# A helical minibinder on the sheet of adenosylmethionine decarboxylase

A lone tryptophan stands out at this site, set among β-strands that also present histidines, a tyrosine and small hydrophobic side chains, with acidic and basic residues in the adjoining loops. The target was adenosylmethionine decarboxylase from Candidatus Poseidoniales, possibly a single domain of it, and the binder was a 64-residue miniprotein.

Target sequence: MANAHGVHILADYTGFFPKLDNTGEWILSLMEQVIDESTANRVHSHIEEFDGTSSPPGFAAVVLLDESHLTAHCYSEKGWLSIDCFTCGSTNPGAIIDAMHSAIQDASPGIKLEKRKTEARFTNG

Starting binder: SSMEDFLDFNIAAVEAMMEDLREAIAEYEGDPEMAEEVAFHRSHLAFYESLREWLRELRDQARQ

The two are predicted to dock like this:
């Protein structure tokens, strides 16, 4: 089998209650750091904070790379965190997700990984 | 055109994630005990829909 052109990993967590002043900012910074240590070329970073007025409190964040992305979605009062990574070529999204997992667990020791799914993909556009 | 190819690839990847979220929603949407989790997945899907549209706008600009 030739190398896959794309690999998709998602991971869903409960119990995400880190003792941090600004969890969304912390998560985005972590995402950027993990990506910078695995690849060099961020294209875009973005976070939307949910302040609780039109949705439950939380955030949604994305870091885009050339032909890849990493996202995080969280409802802070529920302690729900979902992260998704899709990469192509030789980049290993497992390493990215593992690095995210280690940092998240250190920040929120009671976190529980409810689901992790890996799928190899060929994308033709 | 290589910028268009990269944007096409990223759009396809986002669409794959959206499909995974639709499957998660469909799996649980008939279960009232899972209503909050379904709502979380719908919020997540809406974020990806916005990202997809933003990527499409970038692709349209790259064609200029």
């Amino acid at each position: 089998m030739a190398n896959a052109h794309g690999v998709h990993i998602l991971a869903d967590y409960t119990g995400f209650f880190p003792k941090l002043d600004n969890t969304g900012e912390w998560i985005l910074s972590l995402m950027e750091q993990v990506i910078d240590e695995s690849t060099a070329n961020r294209v875009h970073s973005h976070i939307e904070e949910f302040d609780g007025t039109s949705s439950p409190p939380g955030f949604a964040a994305v870091v885009l790379l050339d032909e890849s992305h990493l996202t995080a979605h969280c409802y802070s009062e529920k302690g729900w965190l979902s992260i998704d990574c899709f990469t192509c070529g030789s980049t290993n999204p497992g390493a990215i997700i593992d690095a995210m997992h280690s940092a998240i667990q250190d920040a929120s020791p009671g976190i529980k990984l409810e689901k992790r799914k890996t799928e190899a993909r060929f994308t033709n556009g | 055109s290589s910028m268009e190819d990269f944007l096409d690839f990223n759009i396809a990847a986002v669409e794959a994630m959206m499909e995974d979220l639709r499957e998660a929603i469909a799996e649980y949407e008939g279960d009232p005990e899972m209503a909050e989790e379904v709502a979380f997945h719908r919020s997540h899907l809406a974020f990806y829909e916005s990202l997809r549209e933003w990527l499409r706008e970038l692709r349209d600009q790259a064609r200029q």

All structures and outcomes here were computed predictions, and none was confirmed by experiment.

In the starting model, binder helix 1 ran past the target's H8, F86 and C88 and the loop at D66 and E67. Helix 2 lay across the strands, from the target's W80 and Y75, over H73 and V62, to L64 and H44. Each mutant was made from, and compared with, the best design at that point, called the template.

## Helix 2 beside the target's H44

W54V gave a far better predicted binder and became the template. The tryptophan in helix 2 had rested against the target's H44 and L64, which the valine only grazed. Elsewhere, binder M3, F6 and A39 picked up contacts with target D66, C88 and P56, respectively. Since the gain came with less contact at the mutated position, the bulky ring may have been keeping the binder from settling onto the site.

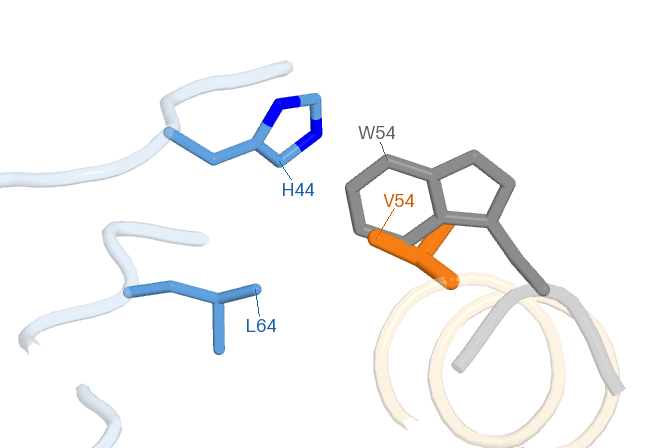
W54V beside target H44 and L64, with the old side chain in gray, the new one in orange and the target's residues in blue. Here and below, any dashes link polar atoms that lie close in one sampled model; the description keeps to bonds found in a majority of the models.

With S50Y, the design was a better predicted binder, and the mutation was carried forward. The serine, one helical turn from position 54, had made no consistent contact with the target. Tyrosine formed a hydrogen bond to target H44 and lay against H46. A long aromatic side chain with a polar tip plausibly suited these histidines, which offer both flat rings and hydrogen-bonding nitrogens.

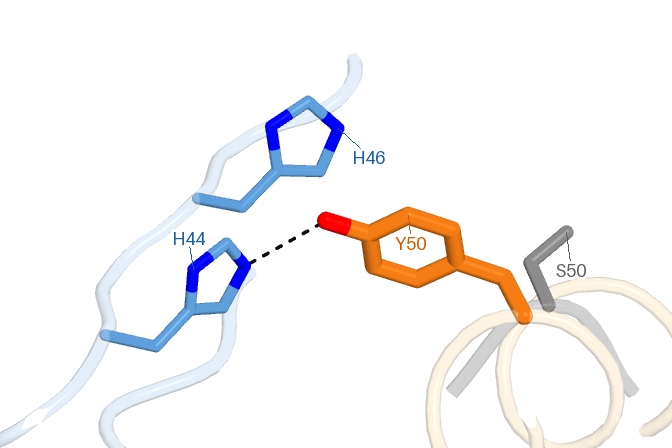
S50Y with target H44 and H46.

## Helix 1, the acidic loop and the middle of the sheet

N10Q also made a better predicted binder and joined the template. The asparagine in helix 1 had hydrogen-bonded to the target backbone at L65, D66 and S68 and to H69, while touching S68 and F86. Glutamine kept all of this except the backbone bond to S68, and added contact with E67. Binder L51 shifted from target L64 to H69, L7 left target D66, and Y48 lost its hydrogen bond to target T71. The longer amide may have fitted the loop more comfortably, but these mixed changes did not clearly explain the gain.

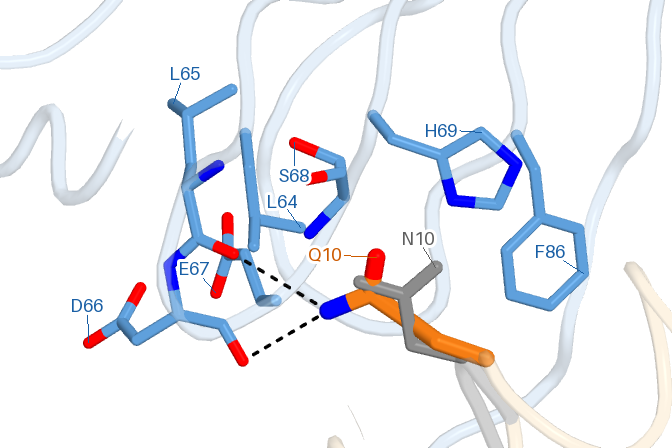
N10Q with target residues L64 through H69 and F86.

The F47E mutant was a far poorer predicted binder and was dropped. From the middle of helix 2, the phenylalanine had covered the target's A60, A61 and V62 and reached E48 and H73. Glutamate touched only A60. The likely cost was uncovering a nonpolar patch while placing a negative charge over it, near the target's own E48.

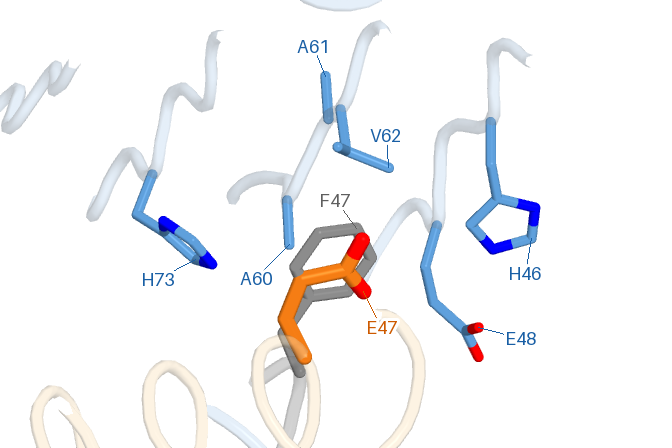
F47E with target E48, A60, A61, V62 and H73.

F6R/M17E/E36D/H44M left predicted binding about unchanged, so the template stayed. In helix 1, R6 formed a salt bridge to target D66 but gave up the phenylalanine's contacts with M1 and G89. Binder E17 retained target H8, lost L10 and came near the like charge of E119. In helix 2, D36 preserved the salt bridge to target K78. Binder M44 still touched target H73 and added S82, but lacked the histidine's hydrogen bond. Gains and losses may have cancelled, and no single mutation could be judged from this result.

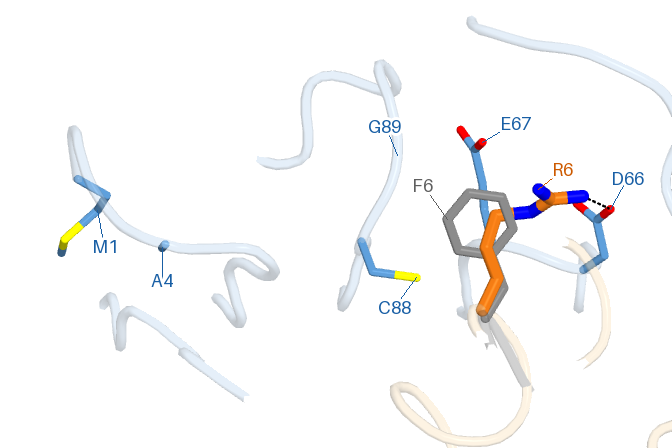
F6R with target M1, D66, E67, C88 and G89.

## Helix 2 across the strands, from the target's W80 to L64

F40R produced a far poorer predicted binder and was not kept. The phenylalanine had nestled among the target's H73, C74, Y75 and W80, of which arginine retained only W80. Binder E36 also lost its salt bridge to target K78, and E37 lost contact with W80. This suggested that the ring helped seat the whole start of helix 2, in a way a flexible, charged side chain could not.

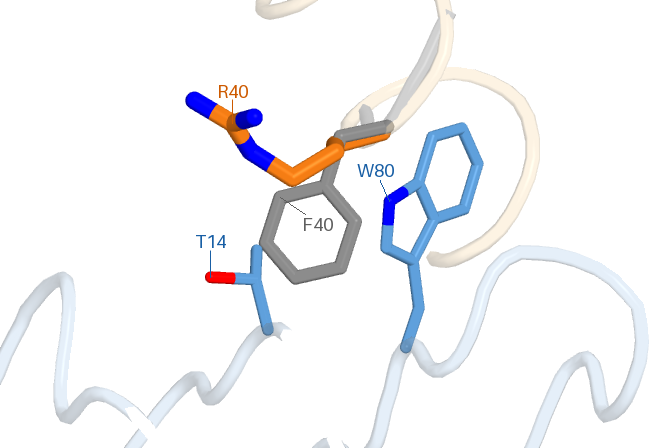
F40R with target T14 and W80, the old binder laid onto the new pose.

Y50T was a poorer predicted binder than the template, so the tyrosine remained. Threonine had no lasting contact with the target: the hydrogen bond to H44 and the contact with H46 both disappeared, and binder V54 also lost touch with target H44. Like the original serine, threonine carries a hydroxyl but was apparently too short to deliver it.

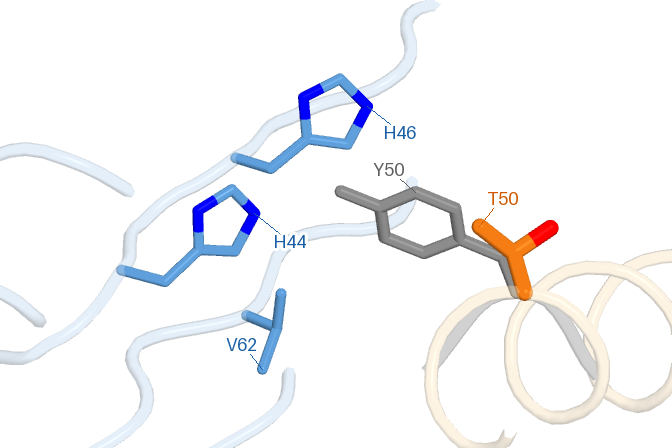
Y50T with target H44, H46 and V62.

F47D yielded a far poorer predicted binder and was discarded. Aspartate touched the target's A60 and H73 and even hydrogen-bonded to H73, but lost the ring's contacts with E48, A61 and V62. Both acidic residues had thus fared badly here, suggesting that a hydrogen bond could not repay the loss of hydrophobic cover and the cost of stripping water from a carboxylate.

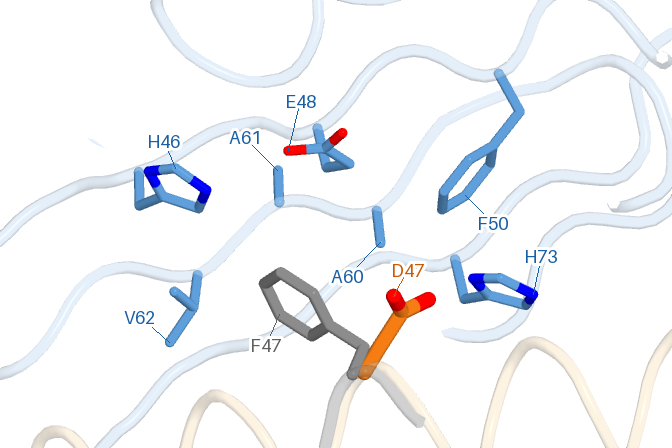
F47D with target E48, A60, A61, V62 and H73.

The combination F9W/E36L/A39L/F40K was a far poorer predicted binder, leaving the template as it was. In helix 1, W9 kept target C88 but traded F86 and T123 for H5 and F122. Binder L36 could not form the salt bridge to target K78, while L39 touched P56 as the alanine had. Binder K40 stayed by target Y75 and W80 and gained a backbone hydrogen bond to Y75, but left H73 and C74. The result resembled F40R, making the lysine a reasonable suspect, though it was never tested alone.

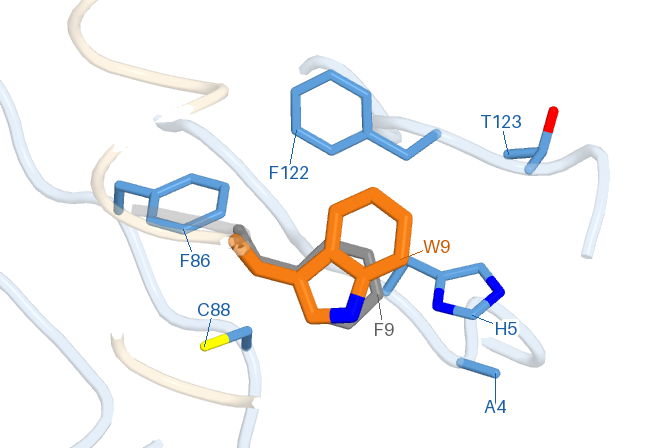
F9W with target H5, F86, C88, F122 and T123.

M3K/E37V/F40W/L55F came out as a poorer predicted binder and was set aside. Binder K3 only brushed target D66, which the methionine had rested against. Binder V37 retained target W80, and W40 met the same H73, C74, Y75 and W80 as the phenylalanine. Binder F55 added target H69 to its contact with L64. Elsewhere, binder F47 lost target E48 and V54 lost target H44. The contacts identified no clear cause.

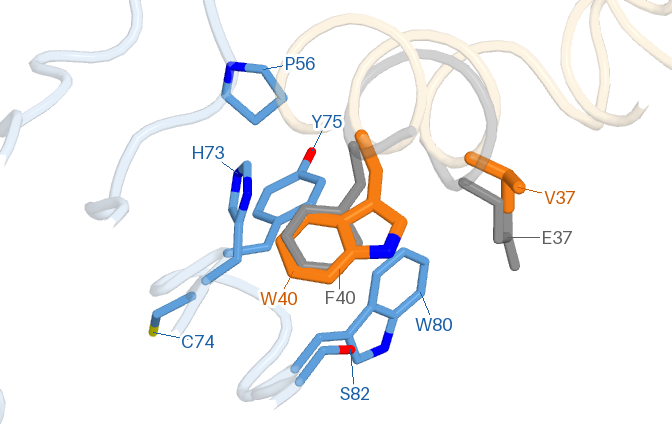
F40W and E37V with target H73, C74, Y75 and W80.

On its own, E37V was neither a better nor a poorer predicted binder, and it was not adopted. Valine lay against target W80 just as glutamate had, so the charge seemed unnecessary there. Nearby hydrogen bonds rearranged: binder A39 gained a backbone bond to target Y75, and binder S43 replaced binder H44 as the partner of target H73. E37V alone was therefore unlikely to account for the previous mutant's decline.

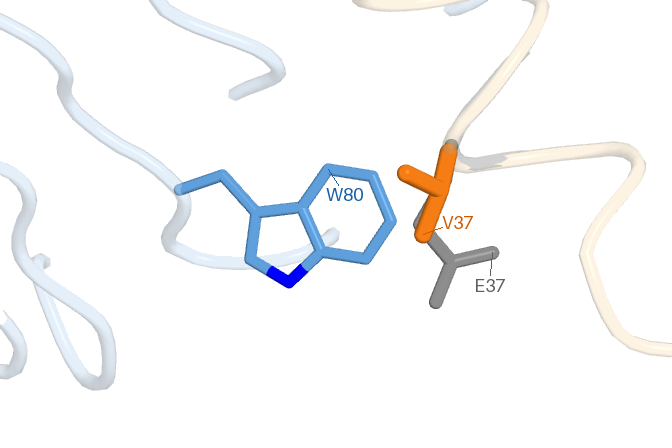
E37V with target W80.

F40I made a poorer predicted binder, and the phenylalanine stayed. Isoleucine kept the target's Y75 and W80 but touched P56 and K78 in place of H73 and C74, while binder E37 lost W80. The setback was smaller than with arginine. Hydrophobicity therefore seemed to help, but a branched aliphatic side chain apparently could not fill this space as a flat ring did.

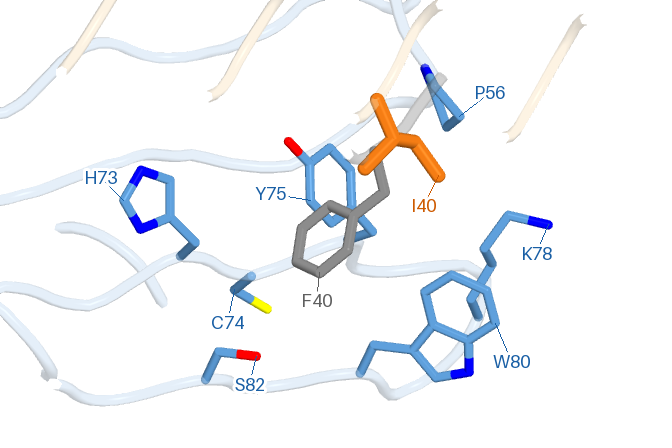
F40I with target P56, H73, C74, Y75, K78 and W80.

L51K resulted in a far poorer predicted binder and was dropped. The leucine had sat against the target's V62 and H69. Lysine kept V62, lost H69 and hydrogen-bonded to T71, while binder H44 lost its bond to target H73. As with F47D, a new polar contact probably could not offset burying a charge against the sheet.

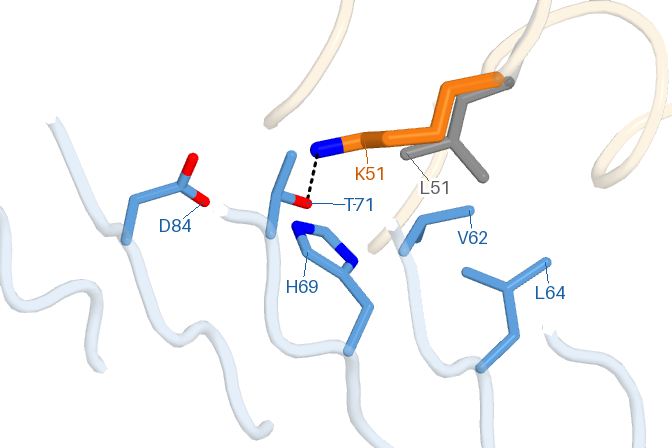
L51K with target V62, H69 and T71.

The V54S mutant was a poorer predicted binder, so valine was retained. In this template the valine touched target H44, whereas serine lost that contact and only skimmed L64. Together with the tryptophan result, this pointed to a preference for a modest nonpolar side chain over either a very large or a small polar one.

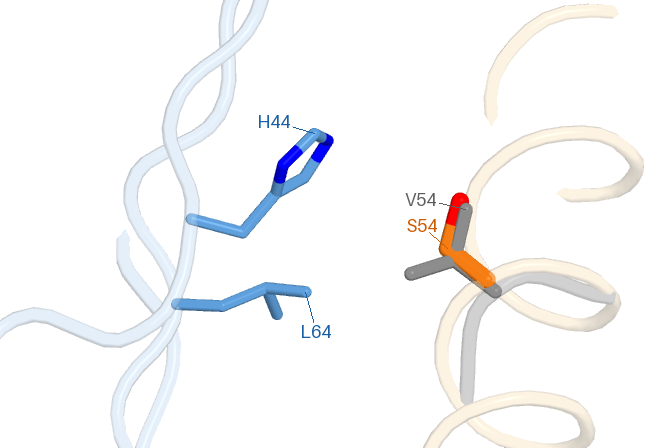
V54S with target H44 and L64.

## Around the target's Y75, W80 and D84

M3R/E36D/F40W/F47L proved a better predicted binder and became the template. Binder R3 added a salt bridge to target D66, and the shorter D36 kept the one to K78 while losing contact with Y75. Binder W40 held the phenylalanine's contacts, extended to target L81 and S82, and gained a backbone hydrogen bond to Y75. Binder L47 covered target A60, V62 and T71, giving up E48, A61 and H73. Binder A39 also gained a backbone bond to target Y75, and S43 reached F50. The credit belonged to the set, since E36D had already appeared in a neutral combination and F40W in a poorer predicted binder.

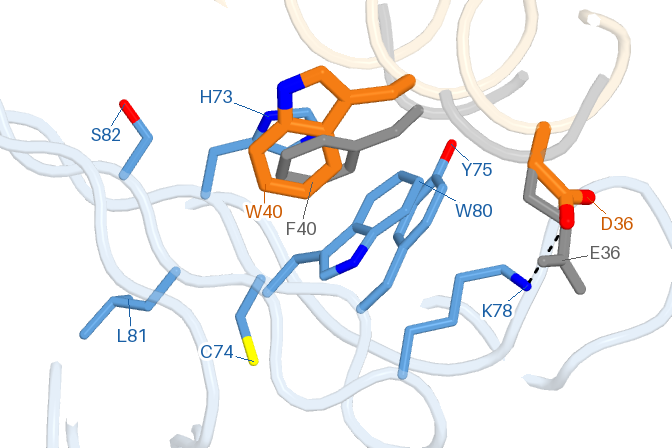
F40W and E36D with target H73, C74, Y75, K78, W80, L81 and S82.

Y48M was about as good a predicted binder as the template and was not carried forward. The tyrosine in helix 2 had hydrogen-bonded to target D84, while methionine made only glancing contact with T71. Binder M17 lost target H8 and L10, and L47 gained A61. The bond to D84 thus appeared dispensable in this setting.

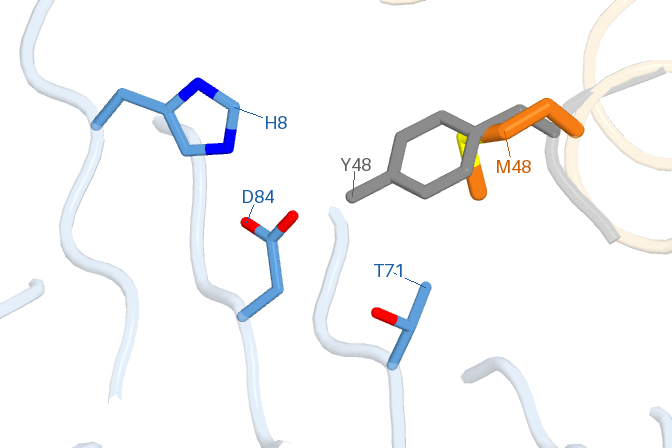
Y48M with target H8, T71 and D84.

E37F gave a poorer predicted binder and was not kept. Glutamate had lain against target W80, but phenylalanine found no stable partner on the target. Binder A39 and W40 both lost their backbone hydrogen bonds to target Y75, and W40 lost L81. Since valine had been tolerated in an earlier template, the ring's bulk was a likelier problem than the missing charge.

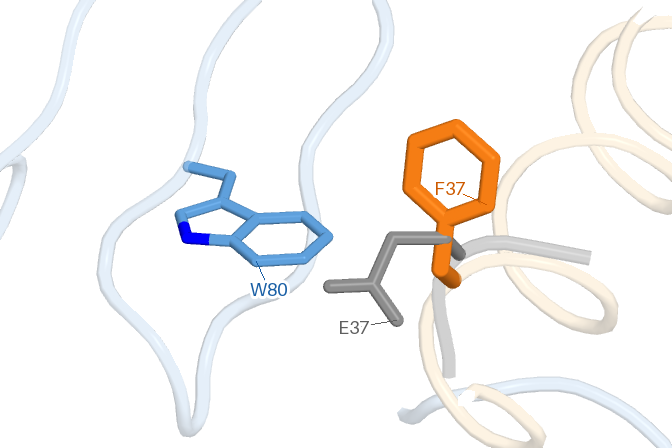
E37F with target W80.

## The complete interface

The best design overall was M3R/N10Q/E36D/F40W/F47L/S50Y/W54V. It was a far better predicted binder than the starting design, and its interface was modelled with confidence.

Final binder: SSREDFLDFQIAAVEAMMEDLREAIAEYEGDPEMADEVAWHRSHLALYEYLREVLRELRDQARQ

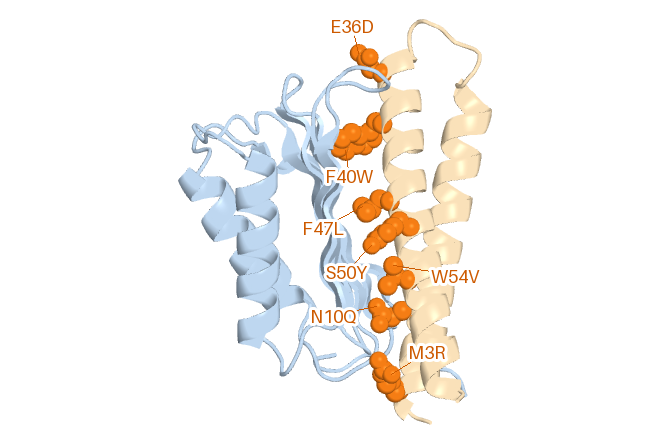
The whole final complex, with the target in pale blue, the binder in pale orange and the side chains that differ from the start as orange spheres.

## What this target wants from a binder

The predictions favored an aromatic ring at binder position 40, among the target's H73, C74, Y75 and W80. They also favored hydrophobic side chains at 47 and 51, phenylalanine or leucine at the first and leucine at the second, over the target's A60 and V62 region. Toward the end of helix 2, they preferred tyrosine at 50 to reach target H44 and H46, and a compact valine at 54.

In helix 1, glutamine at 10 was favored for the target's L65 to H69 segment. The best model also paired binder R3 with target D66 and binder D36 with target K78, although neither bridge was tested in isolation. Binder positions 37 and 48 tolerated valine and methionine, respectively.

The predictions argued most strongly against the charges tried on the sheet-facing side: arginine at binder position 40, either acid at 47 and lysine at 51. They also disfavored isoleucine at 40, short side chains at 50, tryptophan or serine at 54 and phenylalanine at 37. Overall, they favored well-sized nonpolar side chains over the strands, with charged partners kept to the flanking loops.